Engineer: This face of the target, 7-carboxy-7-deazaguanine synthase, poses a mixed problem. Positive Lys19 and Arg93 and negative Asp96 and Asp114 sit among greasy aromatics, Trp71, Phe98 and Trp115, beside a loop running from Val109 to Asp114. A binder has to satisfy charge and grease side by side. The binder is a nanobody, numbered straight along its chain.

Target sequence: MNISELFHSIQGEGHLTGKPMFFIRTQGCSVKCPIREVCDQPESLGFKGGTRYTPAELAALALAAVGPRGWVSITGGEPLEQSDFDELVIACRQADLFINVQTSGLKRVNAPWDWCTVSPKAPVAQLQLLFAQELKVVFTGQSLAVLTDYYQQFSASNYYLQPCWRDGGCNTQETLDKVYELNRLGMQWEFSAQWHKYLGVR

Starting binder sequence: QVQLVESGGGLVQSGDSLRLSCTASGRTDGINRMGWYRQAPGKRRELVADITSGGSTIYADSVKGRFTISRDNTKDTVYLQMNSLKPEDTAVYYCNAGDPWRSAFYWGKGTQVTVSS

This is the structural model for those sequences.
Amino acid sequence: MNISELFHSIQGEGHLTGKPMFFIRTQGCSVKCPIREVCDQPESLGFKGGTRYTPAELAALALAAVGPRGWVSITGGEPLEQSDFDELVIACRQADLFINVQTSGLKRVNAPWDWCTVSPKAPVAQLQLLFAQELKVVFTGQSLAVLTDYYQQFSASNYYLQPCWRDGGCNTQETLDKVYELNRLGMQWEFSAQWHKYLGVR
Amino acid sequence: QVQLVESGGGLVQSGDSLRLSCTASGRTDGINRMGWYRQAPGKRRELVADITSGGSTIYADSVKGRFTISRDNTKDTVYLQMNSLKPEDTAVYYCNAGDPWRSAFYWGKGTQVTVSS
């Protein structure tokens, strides 16, 4: 697999917040998303750069970092574009690790991960993956209609709206106001912070 | 607080078929994946097949095309249909389940499968 970075930290976002995880950030994203400029990991989008690792090496590093029954988070540009993604799932399963996958939902792979987080970069009609344990939308000013379409057409156990970090700030209050507006209409959206940024951890 | 009970193991001849089942009981509401591992004498335990509640599957290369995993979510039961059995398939077969909500893995006590030539 082509890897942008590997690190041991806590999950700072969504439902799994506070869990220690080994993060595997894959290099490369070929999907064209309409809101590419709001990606908070732009260095992982190109296919040039990164370091090659085998799935077995990655699983061994993850096991050494978090131990058996620990969590690995597979993220990046788009991890589902890696040709050996299934071999990584097997290797991590063999090591008794829980597998979290973070994806845009624009690609579909049939692999038995434990927890999927979809962070859509496109309208729901363009997604190939329409089910996950959580949907986590980075709020960039999307309309009520767009967010309602996600809620109605994407099947998730949890729906998160997350503020966007931009030049010198974060749209926290606008994001909270949007959560309140959506929930007044009978939906159940939650707020997701990026806690690792506030705590000063990676 | 989850118990996994396997059944369907036994002694068979090479080329025969066998069907394993595993039923989960207790607090099963958080279980996403269920699957089968096997351990032959003197070898490490290896994944055979895995399936999620949504029906996504994976198989070890050694069993692909011969074994089929399936699941009945209403009974919390996973099945392993084992066709064209070989002496190399002789092992104790363990049921496994994962609950990501509780960060827990569960194991059955195992069922012996013995394939004679």
């Amino acid at each position: 697999m082509n890897i942008s970075e590997l690190f041991h930290s806590i999950q700072g976002e969504g439902h799994l917040t506070g869990k220690p995880m080994f993060f595997i950030r894959t290099q490369g994203c070929s999907v064209k998303c309409p809101i590419r400029e709001v990606c908070d990991q732009p260095e992982s989008l190109g296919f040039k750069g990164g370091t090659r690792y085998t799935p077995a090496e990655l699983a061994a590093l993850a096991l050494a970092a978090v131990g058996p029954r620990g969590w690995v988070s597979i993220t990046g540009g788009e991890p589902l574009e890696q040709s050996d993604f299934d071999e990584l799932v097997i290797a991590c399963r063999q090591a008794d690790l829980f597998i979290n996958v973070q994806t845009s939902g624009l690609k579909r792979v049939n692999a038995p991960w434990d927890w999927c987080t979809v962070s859509p970069k496109a309208p729901v009609a363009q997604l190939q993956l329409l089910f996950a344990q959580e949907l986590k939308v980075v709020f960039t000013g999307q309309s009520l209609a767009v967010l309602t379409d996600y809620y109605q057409q994407f099947s998730a156990s949890n729906y998160y709206l997350q503020p966007c970090w931009r030049d010198g700030g974060c749209n926290t209050q606008e994001t909270l106001d949007k959560v309140y507006e959506l929930n007044r209409l009978g939906m159940q959206w939650e707020f997701s912070a990026q806690w690792h940024k506030y705590l000063g951890v990676r | 607080q989850v118990q996994l009970v396997e059944s369907g193991g036994g002694l068979v001849q090479s080329g025969d078929s066998l069907r394993l089942s595993c039923t989960a009981s207790g607090r099963t509401d958080g279980i996403n994946r269920m699957g089968w591992y096997r351990q032959a004498p003197g070898k490490r335990r290896e994944l055979v097949a895995d399936i999620t509640s949504g029906g996504s599957t994976i198989y070890a290369d050694s069993v692909k095309g011969r074994f089929t995993i399936s699941r009945d979510n209403t009974k919390d039961t996973v099945y392993l249909q084992m066709n064209s059995l070989k002496p190399e398939d002789t092992a104790v077969y363990y049921c496994n389940a994962g609950d990501p909500w509780r960060s827990a893995f569960y194991w059955g006590k195992g069922t012996q499968v013995t394939v004679s030539s």

Analyst: Three binder loops, CDR1, CDR2 and CDR3, do most of the work. At the start, binder Asp50 forms a salt bridge with target Arg93, and binder Arg33 forms one with target Asp114 while sitting close to the like-charged Arg93. Every structure and every verdict we discuss is computed, not measured, and could be wrong.

Engineer: The starting design is the current lead. The first change is P100R, in CDR3. Pro100 packs against target Trp71, Phe98, Asp114 and Trp115. Is Arg expected to raise the affinity?

Analyst: No; a decrease is expected, so the lead stays. The model finds no reliable placement for the mutant, so new contacts can't be read. A long, charged chain is probably a poor stand-in for compact proline among these aromatics.

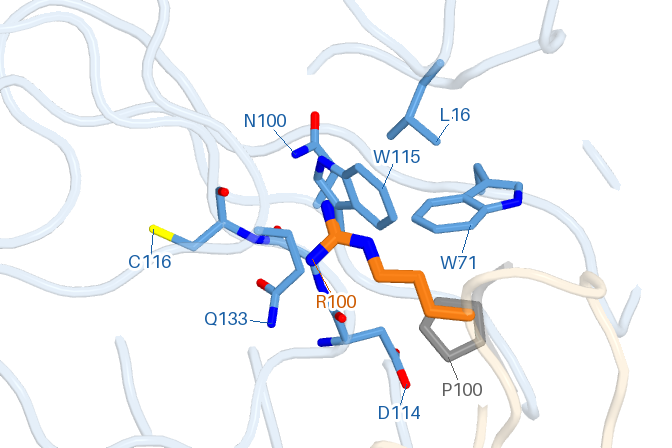
P100R laid onto the earlier design's pose, old side chain gray, new one orange, and target residues including Trp71, Asp114 and Trp115 blue. Dashes in these pictures mark polar contacts in a single prediction; a bond that most other predictions lack is treated as absent in the text.

Engineer: Next is N32Q in CDR1. The Asn32 side chain hydrogen-bonds to the backbone of target Asp114. Tighter, looser or the same?

Analyst: Much tighter, by prediction, and N32Q becomes the current lead. Gln32 packs on Asp114 without the old hydrogen bond. Over in CDR2, binder Ser56 now packs on target Asn110 and Ala111, and its side chain bonds to Ala111's backbone. Gln's extra length may let the loops settle better, but the contacts explain the gain only in part.

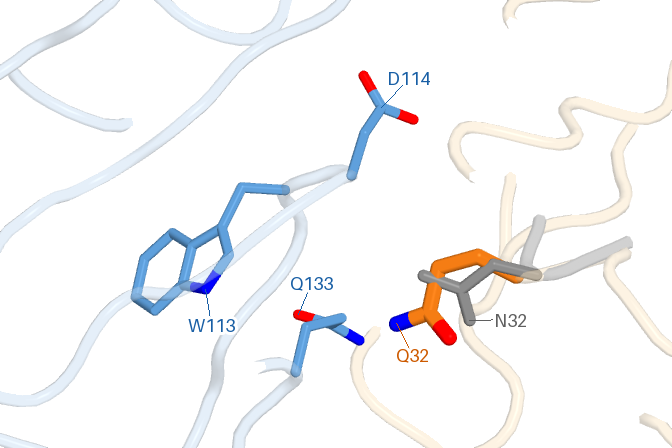
N32Q, with target residues Trp113, Asp114 and Gln133.

Engineer: Then T57F in CDR2. Thr57 touches the target through its own backbone, which hydrogen-bonds to Asn110. Does Phe let the binder engage more strongly?

Analyst: No, less strongly, according to the model; the lead stands. Phe57 keeps that backbone bond and adds packing on Asn110, and binder Arg45 even gains a salt bridge with target Asp96. These contacts don't explain the drop.

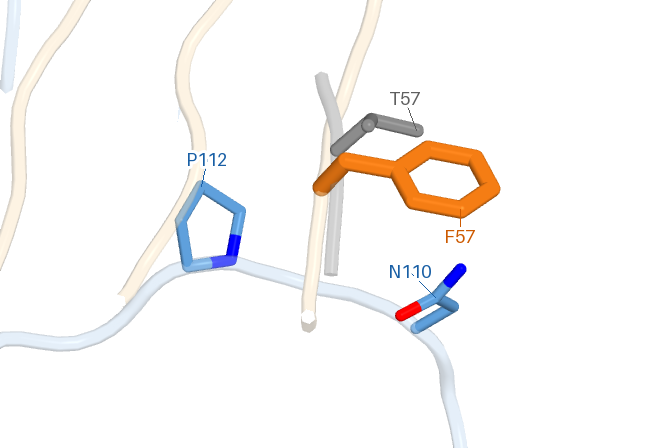
T57F, with target residues Asn110 and Pro112.

Engineer: S56M is next, at the CDR2 residue that packs on Asn110 and Ala111 and bonds to Ala111's backbone. Is binding lost?

Analyst: Yes, predicted binding declines, and Ser56 stays. Met56 shifts to target Trp113 and Phe131, while Pro100 loses its contact with Phe98. The new greasy contact may not repay the lost hydrogen bond.

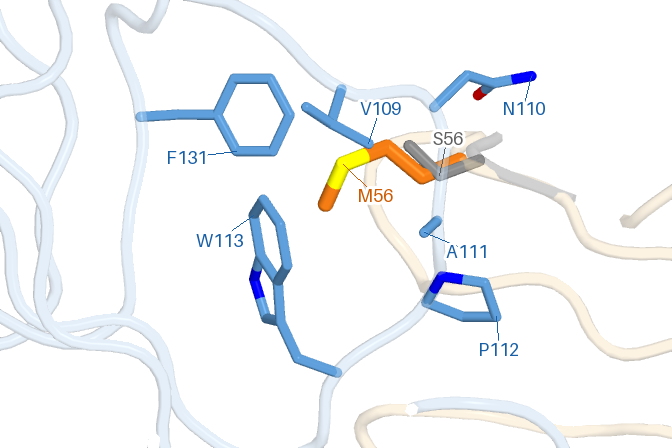
S56M, with target residues including Asn110, Ala111, Trp113 and Phe131.

Engineer: Back to Pro100, still against Trp71, Phe98, Asp114 and Trp115, this time with P100L. Leu is greasy and uncharged. Does it compromise binding relative to the lead?

Analyst: Yes, badly, in the prediction, and the change is dropped. Again no dependable pose emerges. Grease alone seems not to be enough here; proline's compact, rigid shape may matter.

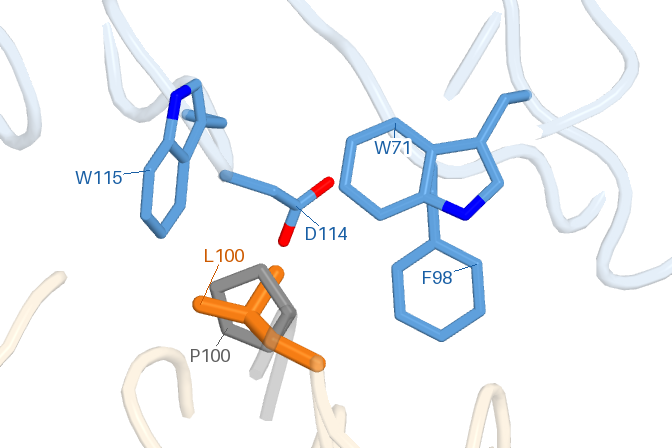
P100L, with target residues Trp71, Phe98, Asp114 and Trp115.

Engineer: The next mutant carries four changes: Q32Y, S56G, R102E and A104G. Gln32 packs on Asp114, and Ser56 holds Asn110 and Ala111. In CDR3, Arg102 has no steady target contact and Ala104 only grazes Phe98. Is affinity expected to increase?

Analyst: No; a large decrease is expected, and none of the four is kept. Tyr32 spreads over target Trp113, Asp114, Phe131 and Gln133, but Gly56 keeps only a faint touch on Asn110 and Pro112. Losing Ser56's side chain may contribute, though the four can't be separated.

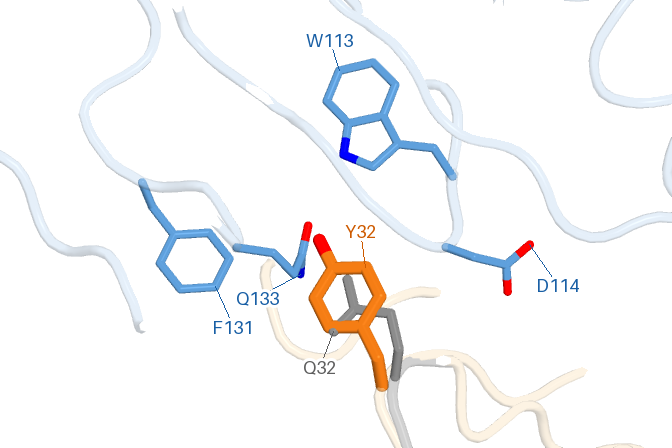
Q32Y, with target residues Trp113, Asp114, Phe131 and Gln133.

Engineer: Now S103P in CDR3, where Ser103 hydrogen-bonds to target Lys19. What's the verdict?

Analyst: Much looser, as modelled; Ser103 stays. The pose is too uncertain to give new contacts. Proline's side chain has no polar group to offer Lys19, which may be part of the cost.

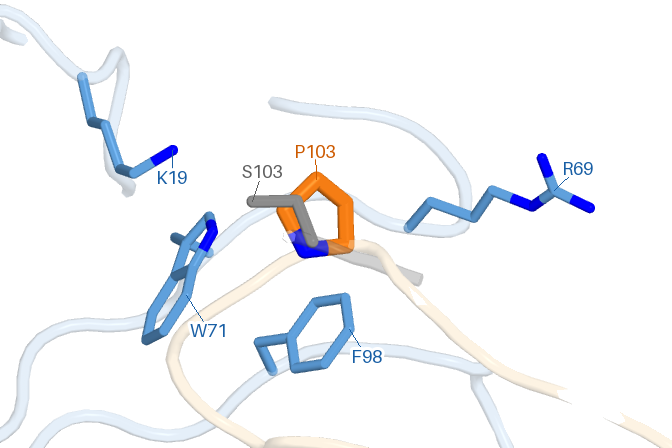
S103P laid onto the earlier design's pose, with target residues Lys19, Arg69, Trp71 and Phe98.

Engineer: Y59G sits at the end of CDR2, where Tyr59 makes only slight contact with target Ile90. Will the mutant engage more strongly?

Analyst: No, far less strongly, by prediction, so the lead is unchanged. Gly59 has the same slight contact, but Ser56 loses its hold on Ala111 and Thr57 its backbone bond to Asn110. Removing a large side chain may unsettle the loop, so Tyr59 could matter more as support than as a contact.

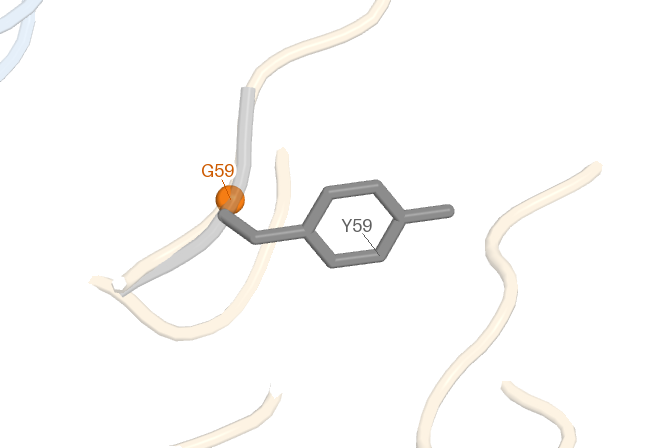
Y59G; no target residue is close enough to be drawn.

Engineer: Another four together: Q32N, G54E, S56K and W101F. Gln32 packs on Asp114, Gly54 grazes Phe131, Ser56 holds Asn110 and Ala111, and Trp101 in CDR3 packs on His15, Trp115, Gln133 and Ser157. Is binding lost?

Analyst: Yes, a steep decline is predicted, and the lead stands. There is no trustworthy pose to read. Q32N reverses a change that is predicted to help on its own, so it may share the blame, but the set can't be untangled.

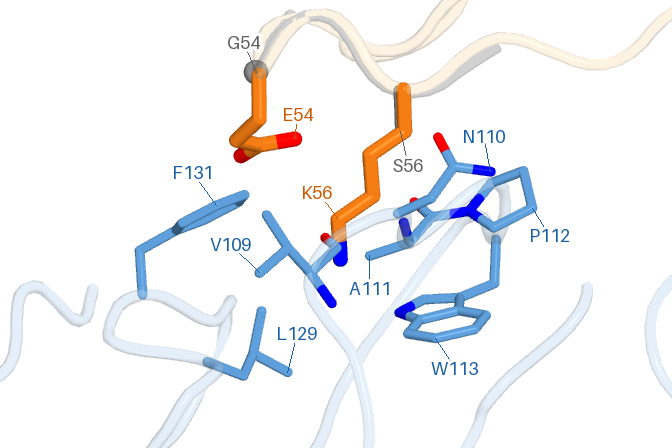
S56K and G54E laid onto the earlier design's pose, with target residues including Asn110, Ala111, Trp113 and Phe131.

Engineer: Next, R33P, D50Y, D99E and S103V. Arg33 and Asp50 hold the salt bridges to Asp114 and Arg93, Asp99 brushes Phe98, and Ser103 bonds to Lys19. Does this set compromise binding?

Analyst: Yes, heavily, according to the prediction; all four are discarded. The model can't place the mutant with confidence. The set removes charged partners for both Asp114 and Arg93, a plausible but unproven cause.

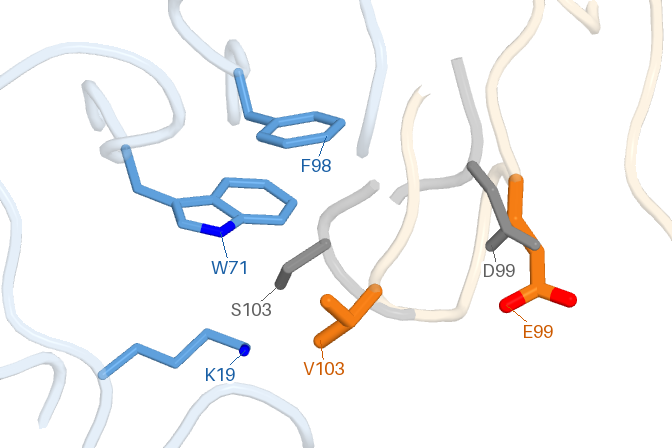
S103V and D99E laid onto the earlier design's pose, with target residues Lys19, Trp71 and Phe98.

Engineer: Now S56P alone, with Ser56 still packing on Asn110 and Ala111 and bonding to Ala111's backbone. Is an increase expected?

Analyst: No; a decrease is expected, and Ser56 remains. Pro56 still packs on Asn110 but loses Ala111. Its side chain can't replace serine's hydrogen bond, which may be the cost.

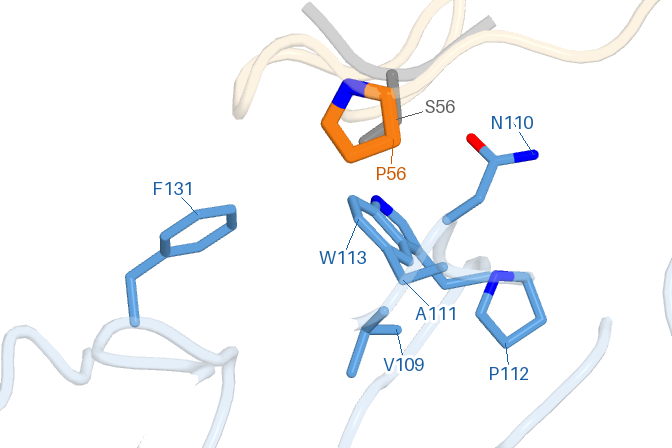
S56P, with target residues including Asn110, Ala111, Pro112 and Trp113.

Engineer: R33K, T52L, Y59T and D99V come together. Arg33 pairs with Asp114 and packs on Arg93, Thr52 in CDR2 packs on Pro112, Tyr59 grazes Ile90, and Asp99 grazes Phe98. Tighter, looser or the same?

Analyst: Much looser, the model predicts, and the lead holds. No firm pose comes out. Lys33 keeps the positive charge, so charge loss at that position can't be the reason; which change does the harm stays open.

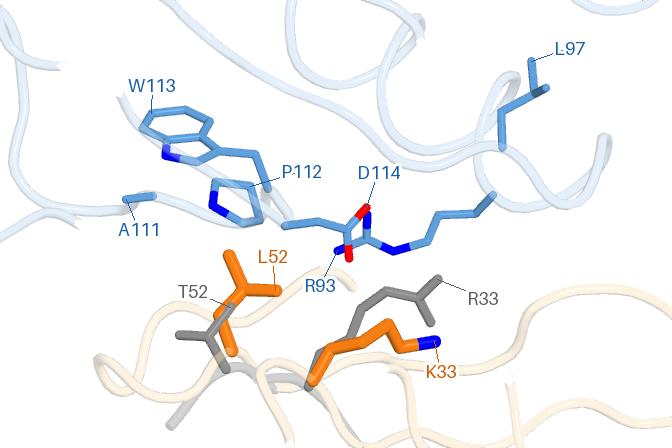
R33K and T52L laid onto the earlier design's pose, with target residues including Arg93, Pro112 and Asp114.

Engineer: The next mutant combines R33Y, G54D, S56M and T57F. Arg33 pairs with Asp114 close to Arg93, Gly54 grazes Phe131, Ser56 holds Asn110 and Ala111, and Thr57 bonds to Asn110 through its backbone. Does the binder engage more strongly?

Analyst: Yes, more strongly, by prediction, and all four enter the current lead. Tyr33 packs on Arg93, Asp54 lightly touches Phe131 and Gln133, and Met56 packs along Asn110, Ala111, Pro112 and Trp113. Phe57 packs on Asn110 and keeps a backbone bond to it. Gln32's side chain now bonds to Trp113's backbone. Swapping Arg33 for Tyr removes a like charge near Arg93, which may help. S56M and T57F each look worse alone, so context matters, and no single change earns the credit.

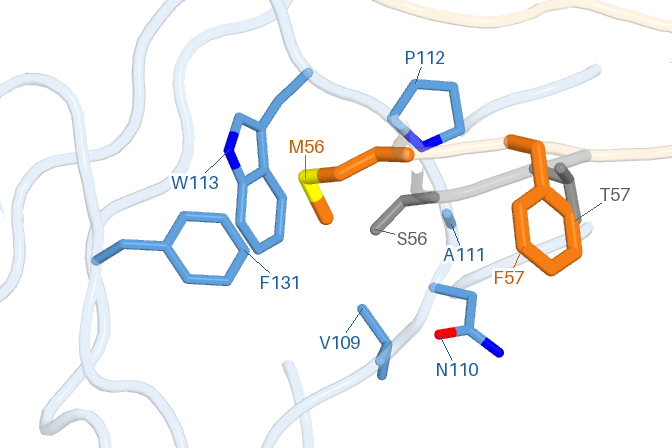
S56M and T57F, with target residues including Asn110, Ala111, Pro112 and Trp113.

Engineer: I58R follows, in CDR2. Ile58 packs on target Asp86, Val89, Ile90 and Pro112. Is binding lost?

Analyst: Yes, a large loss is predicted, so Ile58 stays. The mutant has no reliable pose. A charged chain probably suits this mostly greasy pocket badly, even with Asp86 nearby.

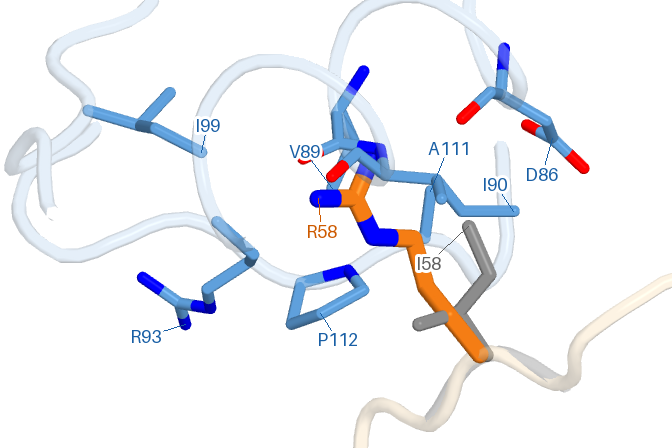
I58R laid onto the earlier design's pose, with target residues including Asp86, Val89, Ile90 and Pro112.

Engineer: F105S is in CDR3, where Phe105 packs on Arg69, Asp96 and Phe98. Does losing that ring compromise binding?

Analyst: No, it's a predicted improvement, and Ser105 joins the current lead. It packs on Arg69 and hydrogen-bonds to Asp96, while binder Tyr33 picks up Phe98. A small polar residue may simply suit charged Arg69 and Asp96 better than a greasy ring.

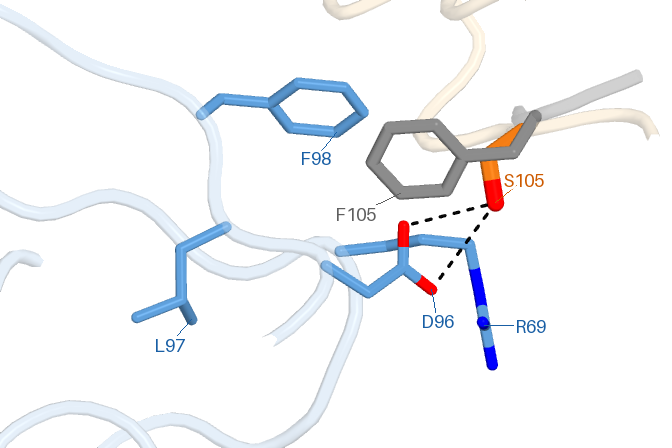
F105S, with target residues Arg69, Asp96, Leu97 and Phe98.

Engineer: Ile58 again, with its contacts to Asp86, Val89, Ile90 and Pro112, now as I58L. Is a gain expected?

Analyst: No; a decrease is expected, and Ile58 is kept. Leu58 holds Asp86, Ile90 and Pro112 and adds Ala111, but loses Val89. With greasiness nearly unchanged, side-chain shape is the likelier issue.

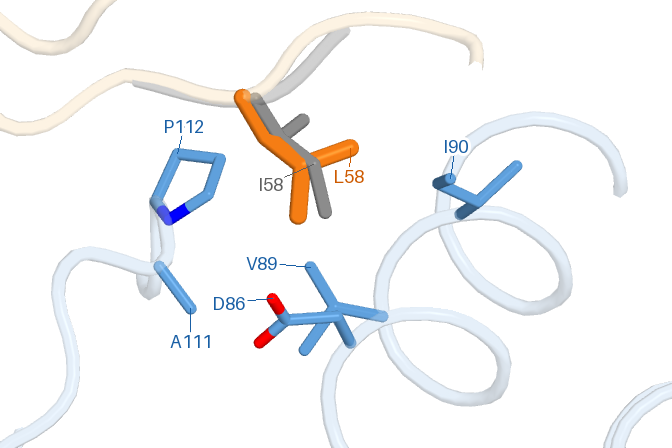
I58L, with target residues Asp86, Val89, Ile90, Ala111 and Pro112.

Engineer: And D50I in CDR2, where Asp50 forms the salt bridge with Arg93. What's the verdict?

Analyst: Much looser, by prediction; Asp50 stays. No dependable pose appears. Ile can't pair with Arg93's positive charge, the likely reason.

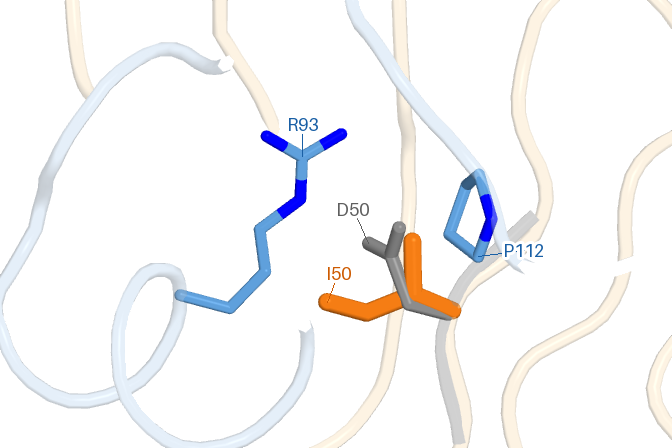
D50I laid onto the earlier design's pose, with target residues Arg93 and Pro112.

Engineer: Where does that leave the design?

Analyst: The best design is the F105S mutant. It carries N32Q, R33Y, G54D, S56M, T57F and F105S, and is predicted to bind far better than the start.

Final binder sequence: QVQLVESGGGLVQSGDSLRLSCTASGRTDGIQYMGWYRQAPGKRRELVADITSDGMFIYADSVKGRFTISRDNTKDTVYLQMNSLKPEDTAVYYCNAGDPWRSASYWGKGTQVTVSS

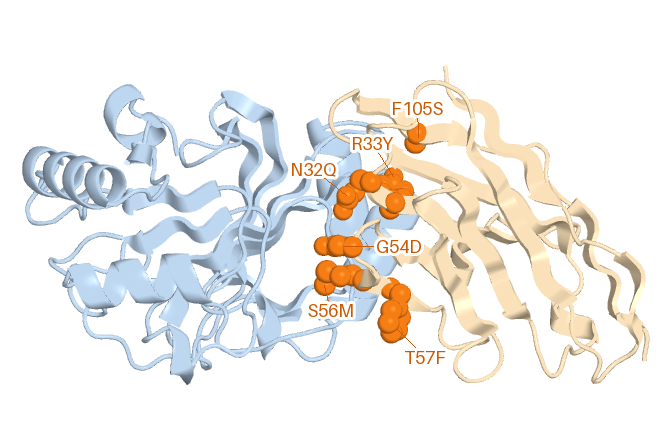
The whole final complex, target pale blue and binder pale orange, with side chains that differ from the start as orange spheres.

Engineer: So what does this target want from a binder?

Analyst: The predictions favor a negative side chain at position 50 to pair with Arg93, and the compact proline at 100 among Trp71, Phe98 and Asp114; both Arg and Leu fail there. Position 58 wants Ile's greasy, branched shape: Leu costs something, and Arg costs much more. At 105, a small polar residue suits Arg69 and Asp96 better than Phe. Gln at 32 is favored over Asn, and Tyr59 and Ser103 are best left alone, although Ser103's bond to Lys19 is absent from the final interface.

Along the loop from Asn110 to Trp113, Met56 and Phe57 are favored only alongside Tyr33 and Asp54; their separate shares are unknown. What to avoid is clearer: charge in the pocket around Ile90, loss of Arg93's acidic partner, and the assumption that a change which fails alone must fail in company.